# A nanobody against Immunity protein 51

A phenylalanine sits on a strand of Immunity protein 51 from Pedobacter, offering a nonpolar ring in a site crowded with aspartates and glutamates. The binder facing it is a 116-residue nanobody (VHH). Every structure and outcome here is computed, and none comes from a binding experiment.

Target sequence: MGMLINKIDFYTLNLPSNLHRVLEEEGGWESEEFLPFFIDVDLVEGESEDGDLLFSFQFSPSGEEFEELNRIISSRGFDENGYGWTEFLMNEIEKLDQYLIEDLGVDPEAETCSIVTTSRASFEKLLSYLTKVFQELI

Starting nanobody: EVQLVESGGGLVQAGGSLRLSCAASGSISSVRKMGWYRQAPGKQRVVVASIFRDGRTLYSNSVKGRFTISRDNAKNTVYLQMNSLKPEDTAVYYCWLRYFDSGSYWGQGTQVTVSS

A model of the two together, with the target as the first chain:
Amino acid sequence: MGMLINKIDFYTLNLPSNLHRVLEEEGGWESEEFLPFFIDVDLVEGESEDGDLLFSFQFSPSGEEFEELNRIISSRGFDENGYGWTEFLMNEIEKLDQYLIEDLGVDPEAETCSIVTTSRASFEKLLSYLTKVFQELI
Amino acid sequence: EVQLVESGGGLVQAGGSLRLSCAASGSISSVRKMGWYRQAPGKQRVVVASIFRDGRTLYSNSVKGRFTISRDNAKNTVYLQMNSLKPEDTAVYYCWLRYFDSGSYWGQGTQVTVSS
Repeated sequence: MGMLINKIDFYTLNLPSNLHRVLEEEGGWESEEFLPFFIDVDLVEGESEDGDLLFSFQFSPSGEEFEELNRIISSRGFDENGYGWTEFLMNEIEKLDQYLIEDLGVDPEAETCSIVTTSRASFEKLLSYLTKVFQELI
Repeated sequence: EVQLVESGGGLVQAGGSLRLSCAASGSISSVRKMGWYRQAPGKQRVVVASIFRDGRTLYSNSVKGRFTISRDNAKNTVYLQMNSLKPEDTAVYYCWLRYFDSGSYWGQGTQVTVSS
């Protein structure tokens, strides 16, 4: 199952109000609203005894949904894999907000683009910029 | 209903390695997400590593490059290879599964103790 890329609006993501309690009970929280894009929240080790939230944005560009987008980023000099997509997206985000990059981490693999952060505010900014980037690619 | 049985915990010196296994009593073909969590005394149980049905993985920053999650669908088993162990890795480690159609299942945990 996939969503038409030009209809993706990450602004509509609604996180539970009691997210720490959800994560303690269920282990993790995932949104399937934006497939083929994956949004996950997990409880990770942090400075507090309660742990920190880790927000993750991931996708696998080998899917059929990405064939046209892969050609586009390839024409711009980026590999059609997780490393290439992560590099491309981080470059586009930096053009929009150089300060956001400082709060983001990346964890790509050959088959997976992966951008993460422990800041809810930074994750919400990331999603808003990603909506713009993907809409402008199509 | 699925039972999860962890094994492979124990005492190890810092710098050493352990391999945890978690055997599920039923098929893991419909599992959305599997993982390993850990809980040190007085702290919340937190994710260490996760693996999804499509093979995608997530790792906490504290274990990246040292721990590797993997699975063997034929044996209904998920593994955690833990290398370069540190005293701060000392915790009870829990196996965890989530199915598409039902909630989460936890194992009973296995103690890992890393001596300095």

Numbering runs sequentially along each chain, without an antibody scheme. Target residues are labelled as such, and all others belong to the nanobody. Each design is made from, and compared with, the current lead, initially the starting sequence.

## p.Arg56Tyr

With p.Arg56Tyr in CDR2, predicted affinity is much lower. Arg56 forms a salt bridge with target Asp40, hydrogen-bonds to target Gln58 and lies against target Phe38. The variant cannot be placed reliably, so loss of the charge pair is only a possible cause.

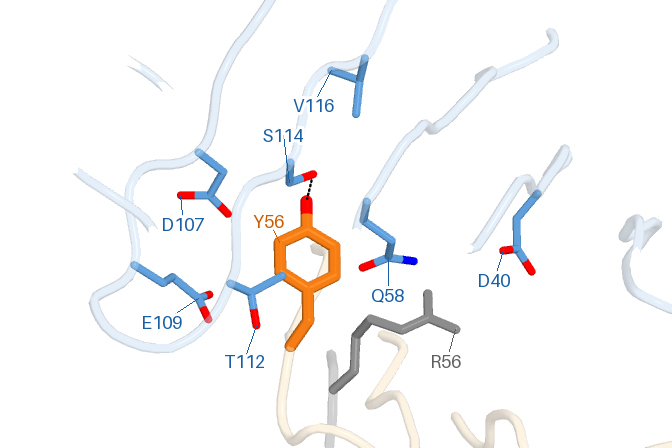
The p.Arg56Tyr replacement near target Asp40, Gln58 and Asp107, with the old side chain gray, the new one orange and target residues blue. These views use one predicted model apiece and draw its polar contacts as dashes; the discussion ignores those that don't recur across predictions.

## p.Thr57Asn and p.Ser104Arg

Together, p.Thr57Asn and p.Ser104Arg give far lower predicted affinity. Thr57 in CDR2 only grazes the target, while Ser104 in CDR3 hydrogen-bonds to the backbone of target Glu26. No dependable pose emerges to show which replacement is responsible.

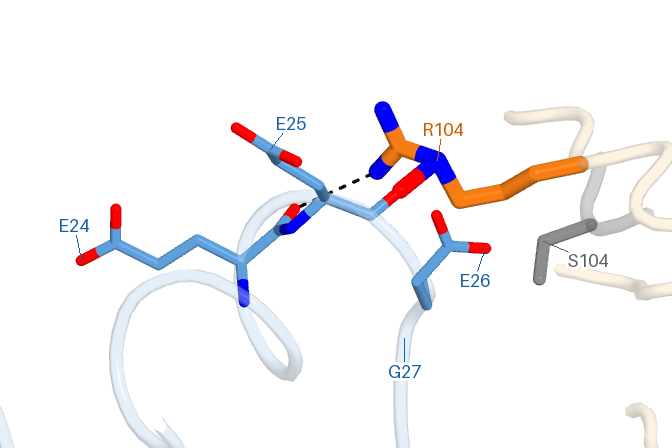
The p.Ser104Arg replacement beside target Glu26 and Gly27.

## p.Arg32Gln and p.Asp54Phe

Combining p.Arg32Gln with p.Asp54Phe lowers predicted affinity. In CDR1, neutral Gln32 gives up arginine's salt bridges to target Glu30 and Glu32. In CDR2, Phe54 rests against target Phe38, which aspartate hardly reaches, but this apparently fails to compensate.

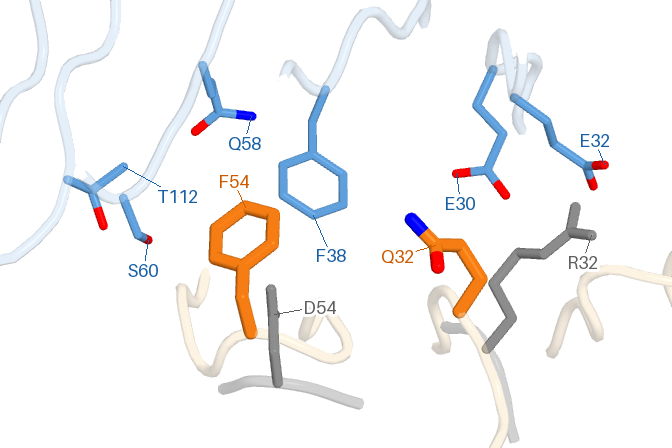
The p.Arg32Gln and p.Asp54Phe replacements with target Glu30, Glu32 and Phe38.

## p.Leu58Arg

For p.Leu58Arg in CDR2, predicted affinity is higher. Leucine merely leans on target Asp40 and Gln58, whereas arginine forms salt bridges with target Asp40 and Asp42 and hydrogen-bonds to target Ser56. A long cation probably suits these neighbouring carboxylates better than a hydrocarbon does. This design becomes the current lead.

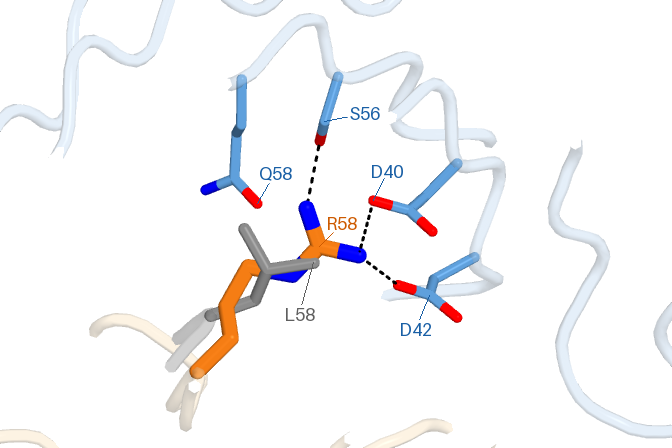
The p.Leu58Arg replacement facing target Asp40, Asp42 and Ser56.

## p.Ser30Gly, p.Phe52Gln and p.Ser102Lys

The set p.Ser30Gly, p.Phe52Gln and p.Ser102Lys leaves predicted affinity much lower, with no trustworthy pose. Neither serine has a lasting target contact, while Phe52 in CDR2 lies against target Asp40. Removing the ring is a plausible cause, though it is not isolated here.

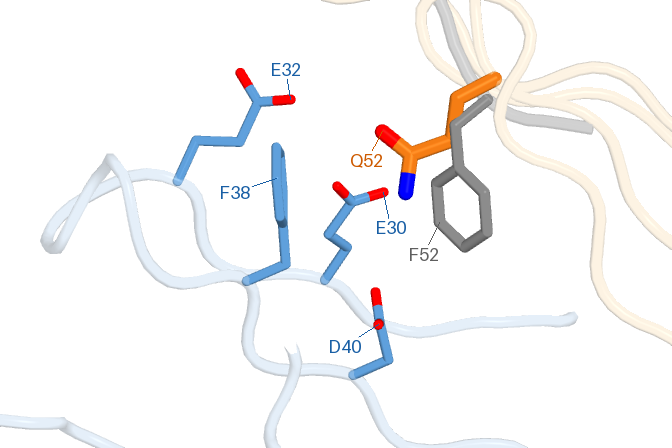
The p.Phe52Gln replacement, overlaid on the earlier pose, near target Phe38 and Asp40.

## p.Arg56Tyr with Arg58 present

On the current lead, p.Arg56Tyr yields lower predicted affinity. Tyrosine surrenders the salt bridge to target Asp40 but hydrogen-bonds to target Asp107 and Ser114, its ring meeting target Gln58, Glu109 and Thr112. Meanwhile, Arg98 in CDR3 loses hydrogen bonds to the target backbone. The gains seem not to cover the losses.

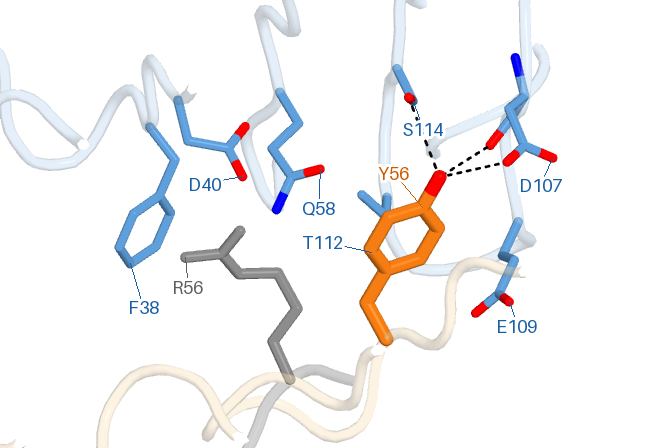
The p.Arg56Tyr replacement among target Asp40, Asp107, Glu109 and Ser114.

## p.Arg56Tyr and p.Phe100Pro

Pairing p.Arg56Tyr with p.Phe100Pro results in higher predicted affinity. Tyr56 makes nearly the same contacts as in the preceding design, so the difference points to the proline in CDR3. Contacts do not explain it: Phe100 has no steady partner, and Pro100 just brushes target Glu32. Proline may restrain the loop in a useful shape. Both replacements enter the current lead.

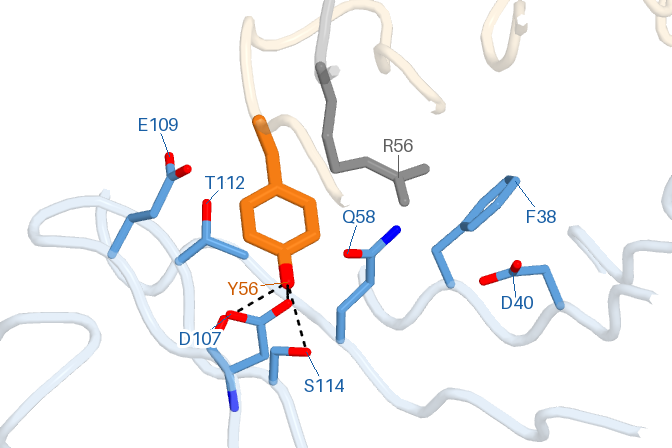
The p.Arg56Tyr replacement with target Gln58, Asp107, Thr112 and Ser114.

## p.Arg58Phe and p.Trp96Gln

After p.Arg58Phe and p.Trp96Gln, predicted affinity is far lower, and the pose shifts. Phe58 trades the salt bridges to target Asp40 and Asp42 for contact with target Val44, Leu54 and Thr118. In CDR3, Trp96 covers target Gly27 and Gly28 and hydrogen-bonds to the backbone of target Glu26, whereas Gln96 holds nothing steadily. Either loss could unseat the nanobody.

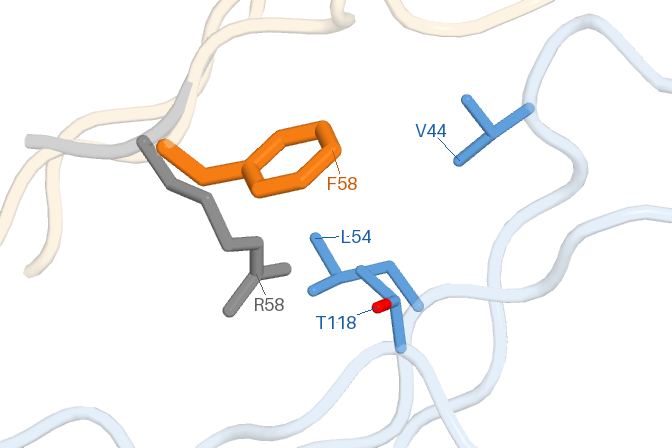
The p.Arg58Phe replacement near target Val44, Leu54 and Thr118, with the old binder overlaid on the new pose.

## p.Arg53Ser

With p.Arg53Ser in CDR2, predicted affinity is essentially unchanged. Neither side chain keeps a target contact, suggesting that a positive charge without a partner adds little, even on this acidic target. The current lead retains Arg53.

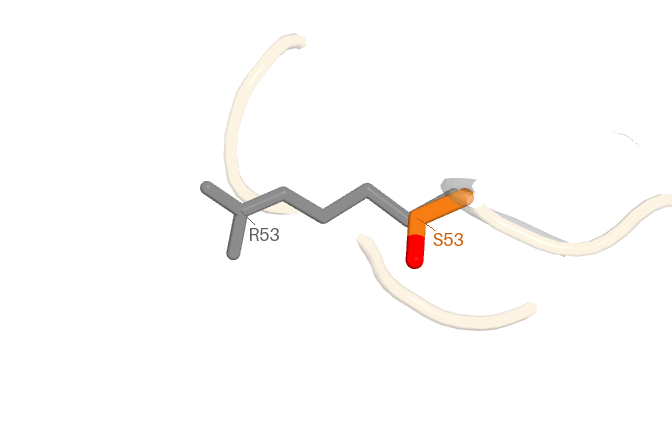
The p.Arg53Ser replacement, with no target residue close enough to draw.

## p.Arg32His, p.Phe52Ile and p.Arg98Asn

Introducing p.Arg32His, p.Phe52Ile and p.Arg98Asn makes predicted affinity much lower. Salt bridges to target Glu32 and Glu30 become hydrogen bonds from His32 and Asn98, respectively. Ile52 still touches target Phe38 but misses target Asp40 and Gln58, which the ring reaches. The cost cannot be divided among the replacements.

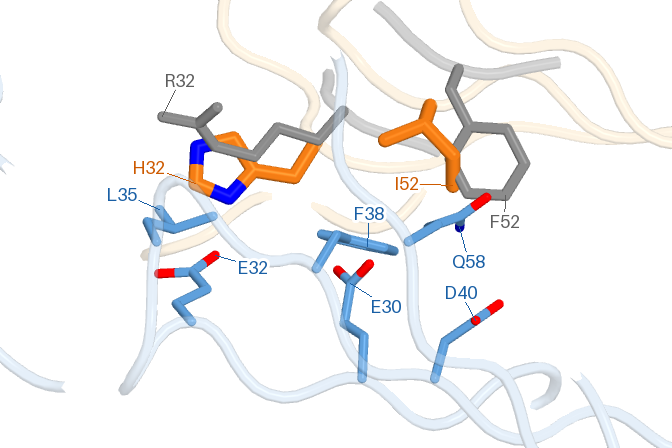
The p.Arg32His and p.Phe52Ile replacements with target Glu32, Phe38, Asp40 and Gln58.

## p.Arg32Met, p.Met34Ile and p.Thr57Ser

The combination of p.Arg32Met, p.Met34Ile and p.Thr57Ser has higher predicted affinity. Met32 lacks the salt bridge but stays against target Glu32 and Phe38, where a flexible nonpolar chain may suffice. Position 34 in CDR1 has no steady contact before or after, and position 57 remains marginal. Elsewhere, Arg58 loses its bridge to target Asp42, which framework Tyr37 now lies against. No single replacement can be credited, and all three pass into the current lead.

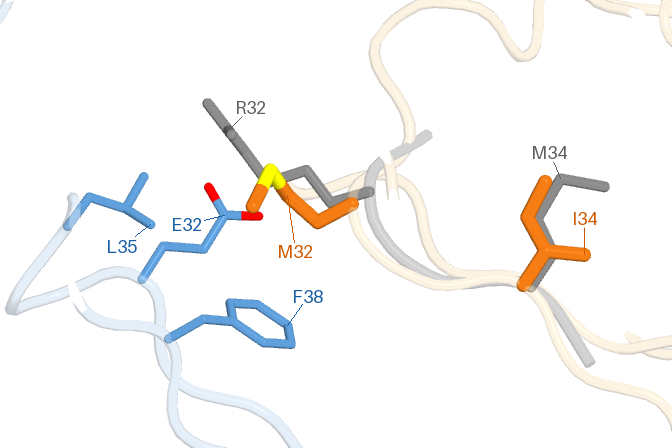
The p.Arg32Met and p.Met34Ile replacements near target Glu32, Leu35 and Phe38.

## p.Phe52Arg

Under p.Phe52Arg, predicted affinity is lower. Arginine keeps contact with target Phe38 and hydrogen-bonds to target Gln58, but forms no salt bridge. Met32 also leaves target Phe38, and Tyr37 loses its hydrogen bond to target Asp42. The phenyl ring probably seats this region better.

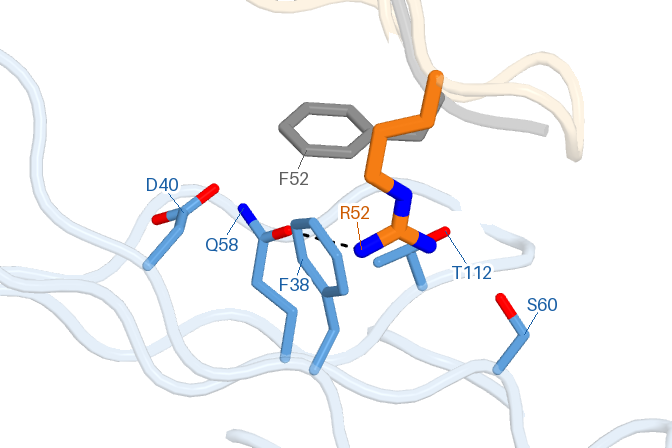
The p.Phe52Arg replacement beside target Phe38, Asp40 and Gln58.

## p.Ser50Pro and p.Ser104Arg

For p.Ser50Pro with p.Ser104Arg, predicted affinity comes out lower. Arg104 exchanges serine's backbone hydrogen bond at target Glu26 for a salt bridge, and also bonds to the backbone of target Gly28. Pro50 in CDR2 loses only a faint touch on target Asp42. These contacts do not explain the decline, though proline might strain the nanobody's own backbone.

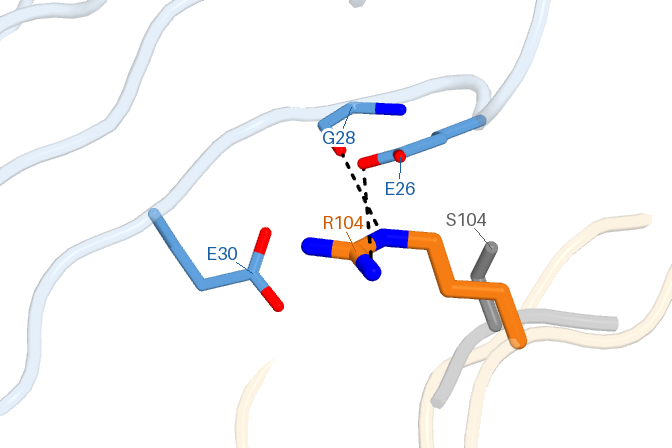
The p.Ser104Arg replacement with target Glu26, Gly28 and Glu30.

## p.Lys33His, p.Trp96His and p.Pro100Lys

With p.Lys33His, p.Trp96His and p.Pro100Lys, predicted affinity is far lower and the nanobody moves. Lys33 in CDR1 bridges target Asp40 and Asp42, while the shorter, mostly neutral histidine ends up at target Glu87. His96 keeps none of tryptophan's contacts. Lys100 pairs with target Asp107, apparently too little to offset these combined losses.

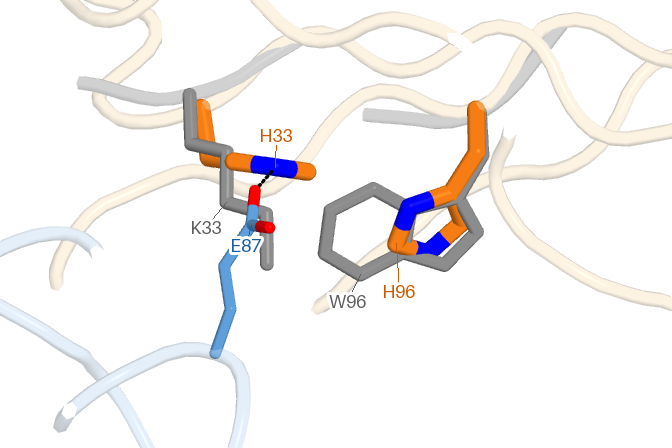
The p.Lys33His and p.Trp96His replacements and target Glu87, with the old binder overlaid on the new pose.

## p.Arg98Gly

The p.Arg98Gly replacement leaves predicted affinity about the same. Arginine's contact with target Glu30 almost vanishes, while Arg58 regains its bridge to target Asp42 and Pro100 settles against target Glu32. The side chain appears dispensable in this setting, although the current lead keeps it.

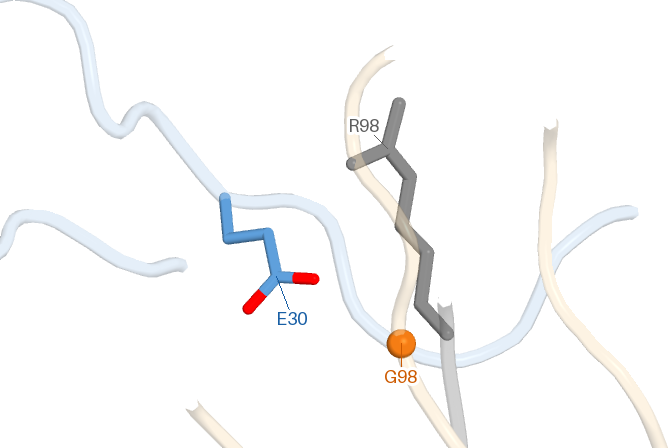
The p.Arg98Gly replacement opposite target Glu30.

## p.Phe52His

With p.Phe52His alone, predicted affinity is much lower. The smaller, more polar ring scarcely reaches target Phe38 and Gln58, both of which phenylalanine lies against, and Tyr37 loses its hold on target Asp42. Aromatic character alone seems insufficient without size and a nonpolar face.

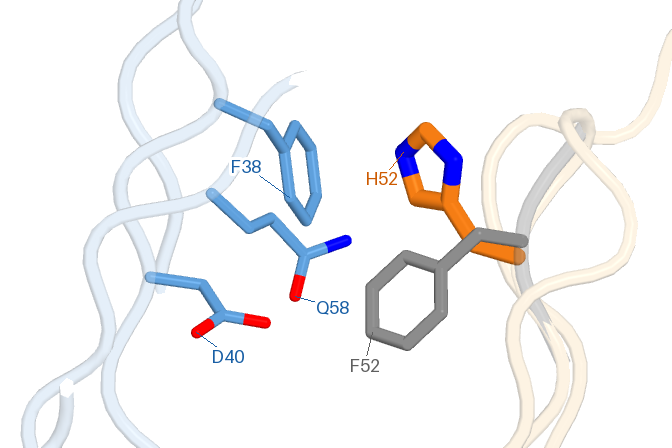
The p.Phe52His replacement near target Phe38, Asp40 and Gln58.

## p.Phe52His, p.Tyr56Asp and p.Pro100Gly

Taken together, p.Phe52His, p.Tyr56Asp and p.Pro100Gly give far lower predicted affinity. His52 hydrogen-bonds to target Asp40 in place of the ring's packing. Asp56 keeps only target Thr112 from tyrosine's broad footprint and brings negative charge toward an acidic patch. Gly100, like proline, only skims target Glu32. Since His52 is costly by itself, the share of the other replacements is uncertain.

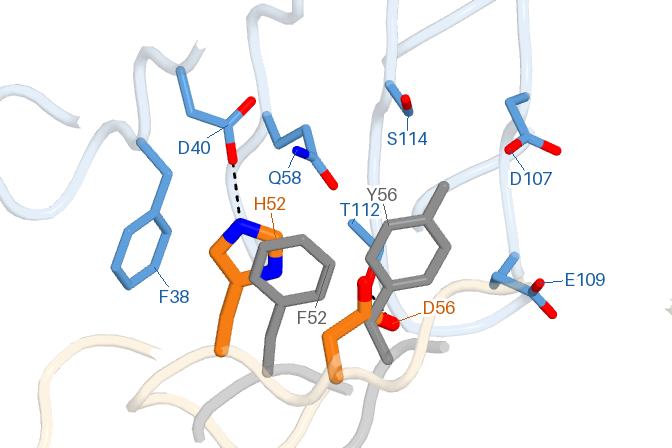
The p.Tyr56Asp and p.Phe52His replacements with target Phe38, Asp40, Asp107 and Thr112.

## The resulting nanobody

The best design carries p.Arg32Met, p.Met34Ile, p.Arg56Tyr, p.Thr57Ser, p.Leu58Arg and p.Phe100Pro. Its predicted affinity is far higher than that of the starting nanobody, and its interface is modelled with confidence.

Final sequence: EVQLVESGGGLVQAGGSLRLSCAASGSISSVMKIGWYRQAPGKQRVVVASIFRDGYSRYSNSVKGRFTISRDNAKNTVYLQMNSLKPEDTAVYYCWLRYPDSGSYWGQGTQVTVSS

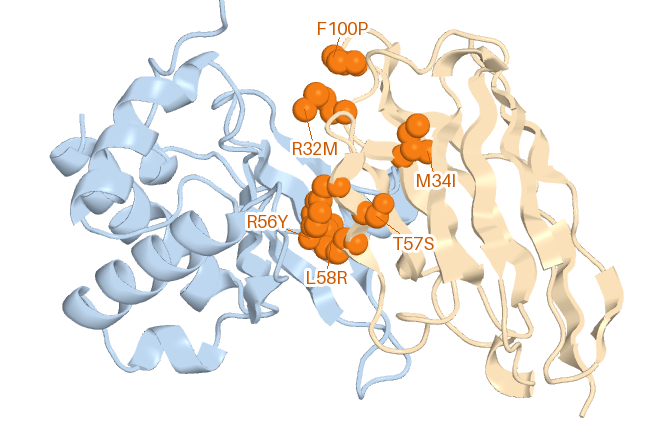
The whole final complex, with the target pale blue, the nanobody pale orange and side chains that differ from the start as orange spheres.

## What this target asks of a binder

The predictions favor long cations at target Asp40 and Asp42, supplied by Arg58 and Lys33, and a large nonpolar ring at position 52 against target Phe38 and Gln58. Arg58 and Phe52 have the clearest support from single replacements. Tyr56 covers the patch around target Asp107 and Ser114, but is favored only alongside Pro100. Met32 is accommodated beside target Phe38, and Trp96 lays a broad ring over target Gly27 and Gly28, though neither is tested alone.

Framework residues complete the modelled interface, with Tyr37 at target Asp42, Arg38 and Ser62 at target Glu45, and Gln44, Val46 and Val47 around target Leu43. None of these is varied.

The predictions argue against smaller or charged substitutes for Phe52, and against combinations that remove Trp96 together with Lys33 or Arg58. They also give no support to adding positive charge indiscriminately: Arg53 and Arg98 can each be removed with little computed effect, and both designs carrying Arg104 have lower predicted affinity.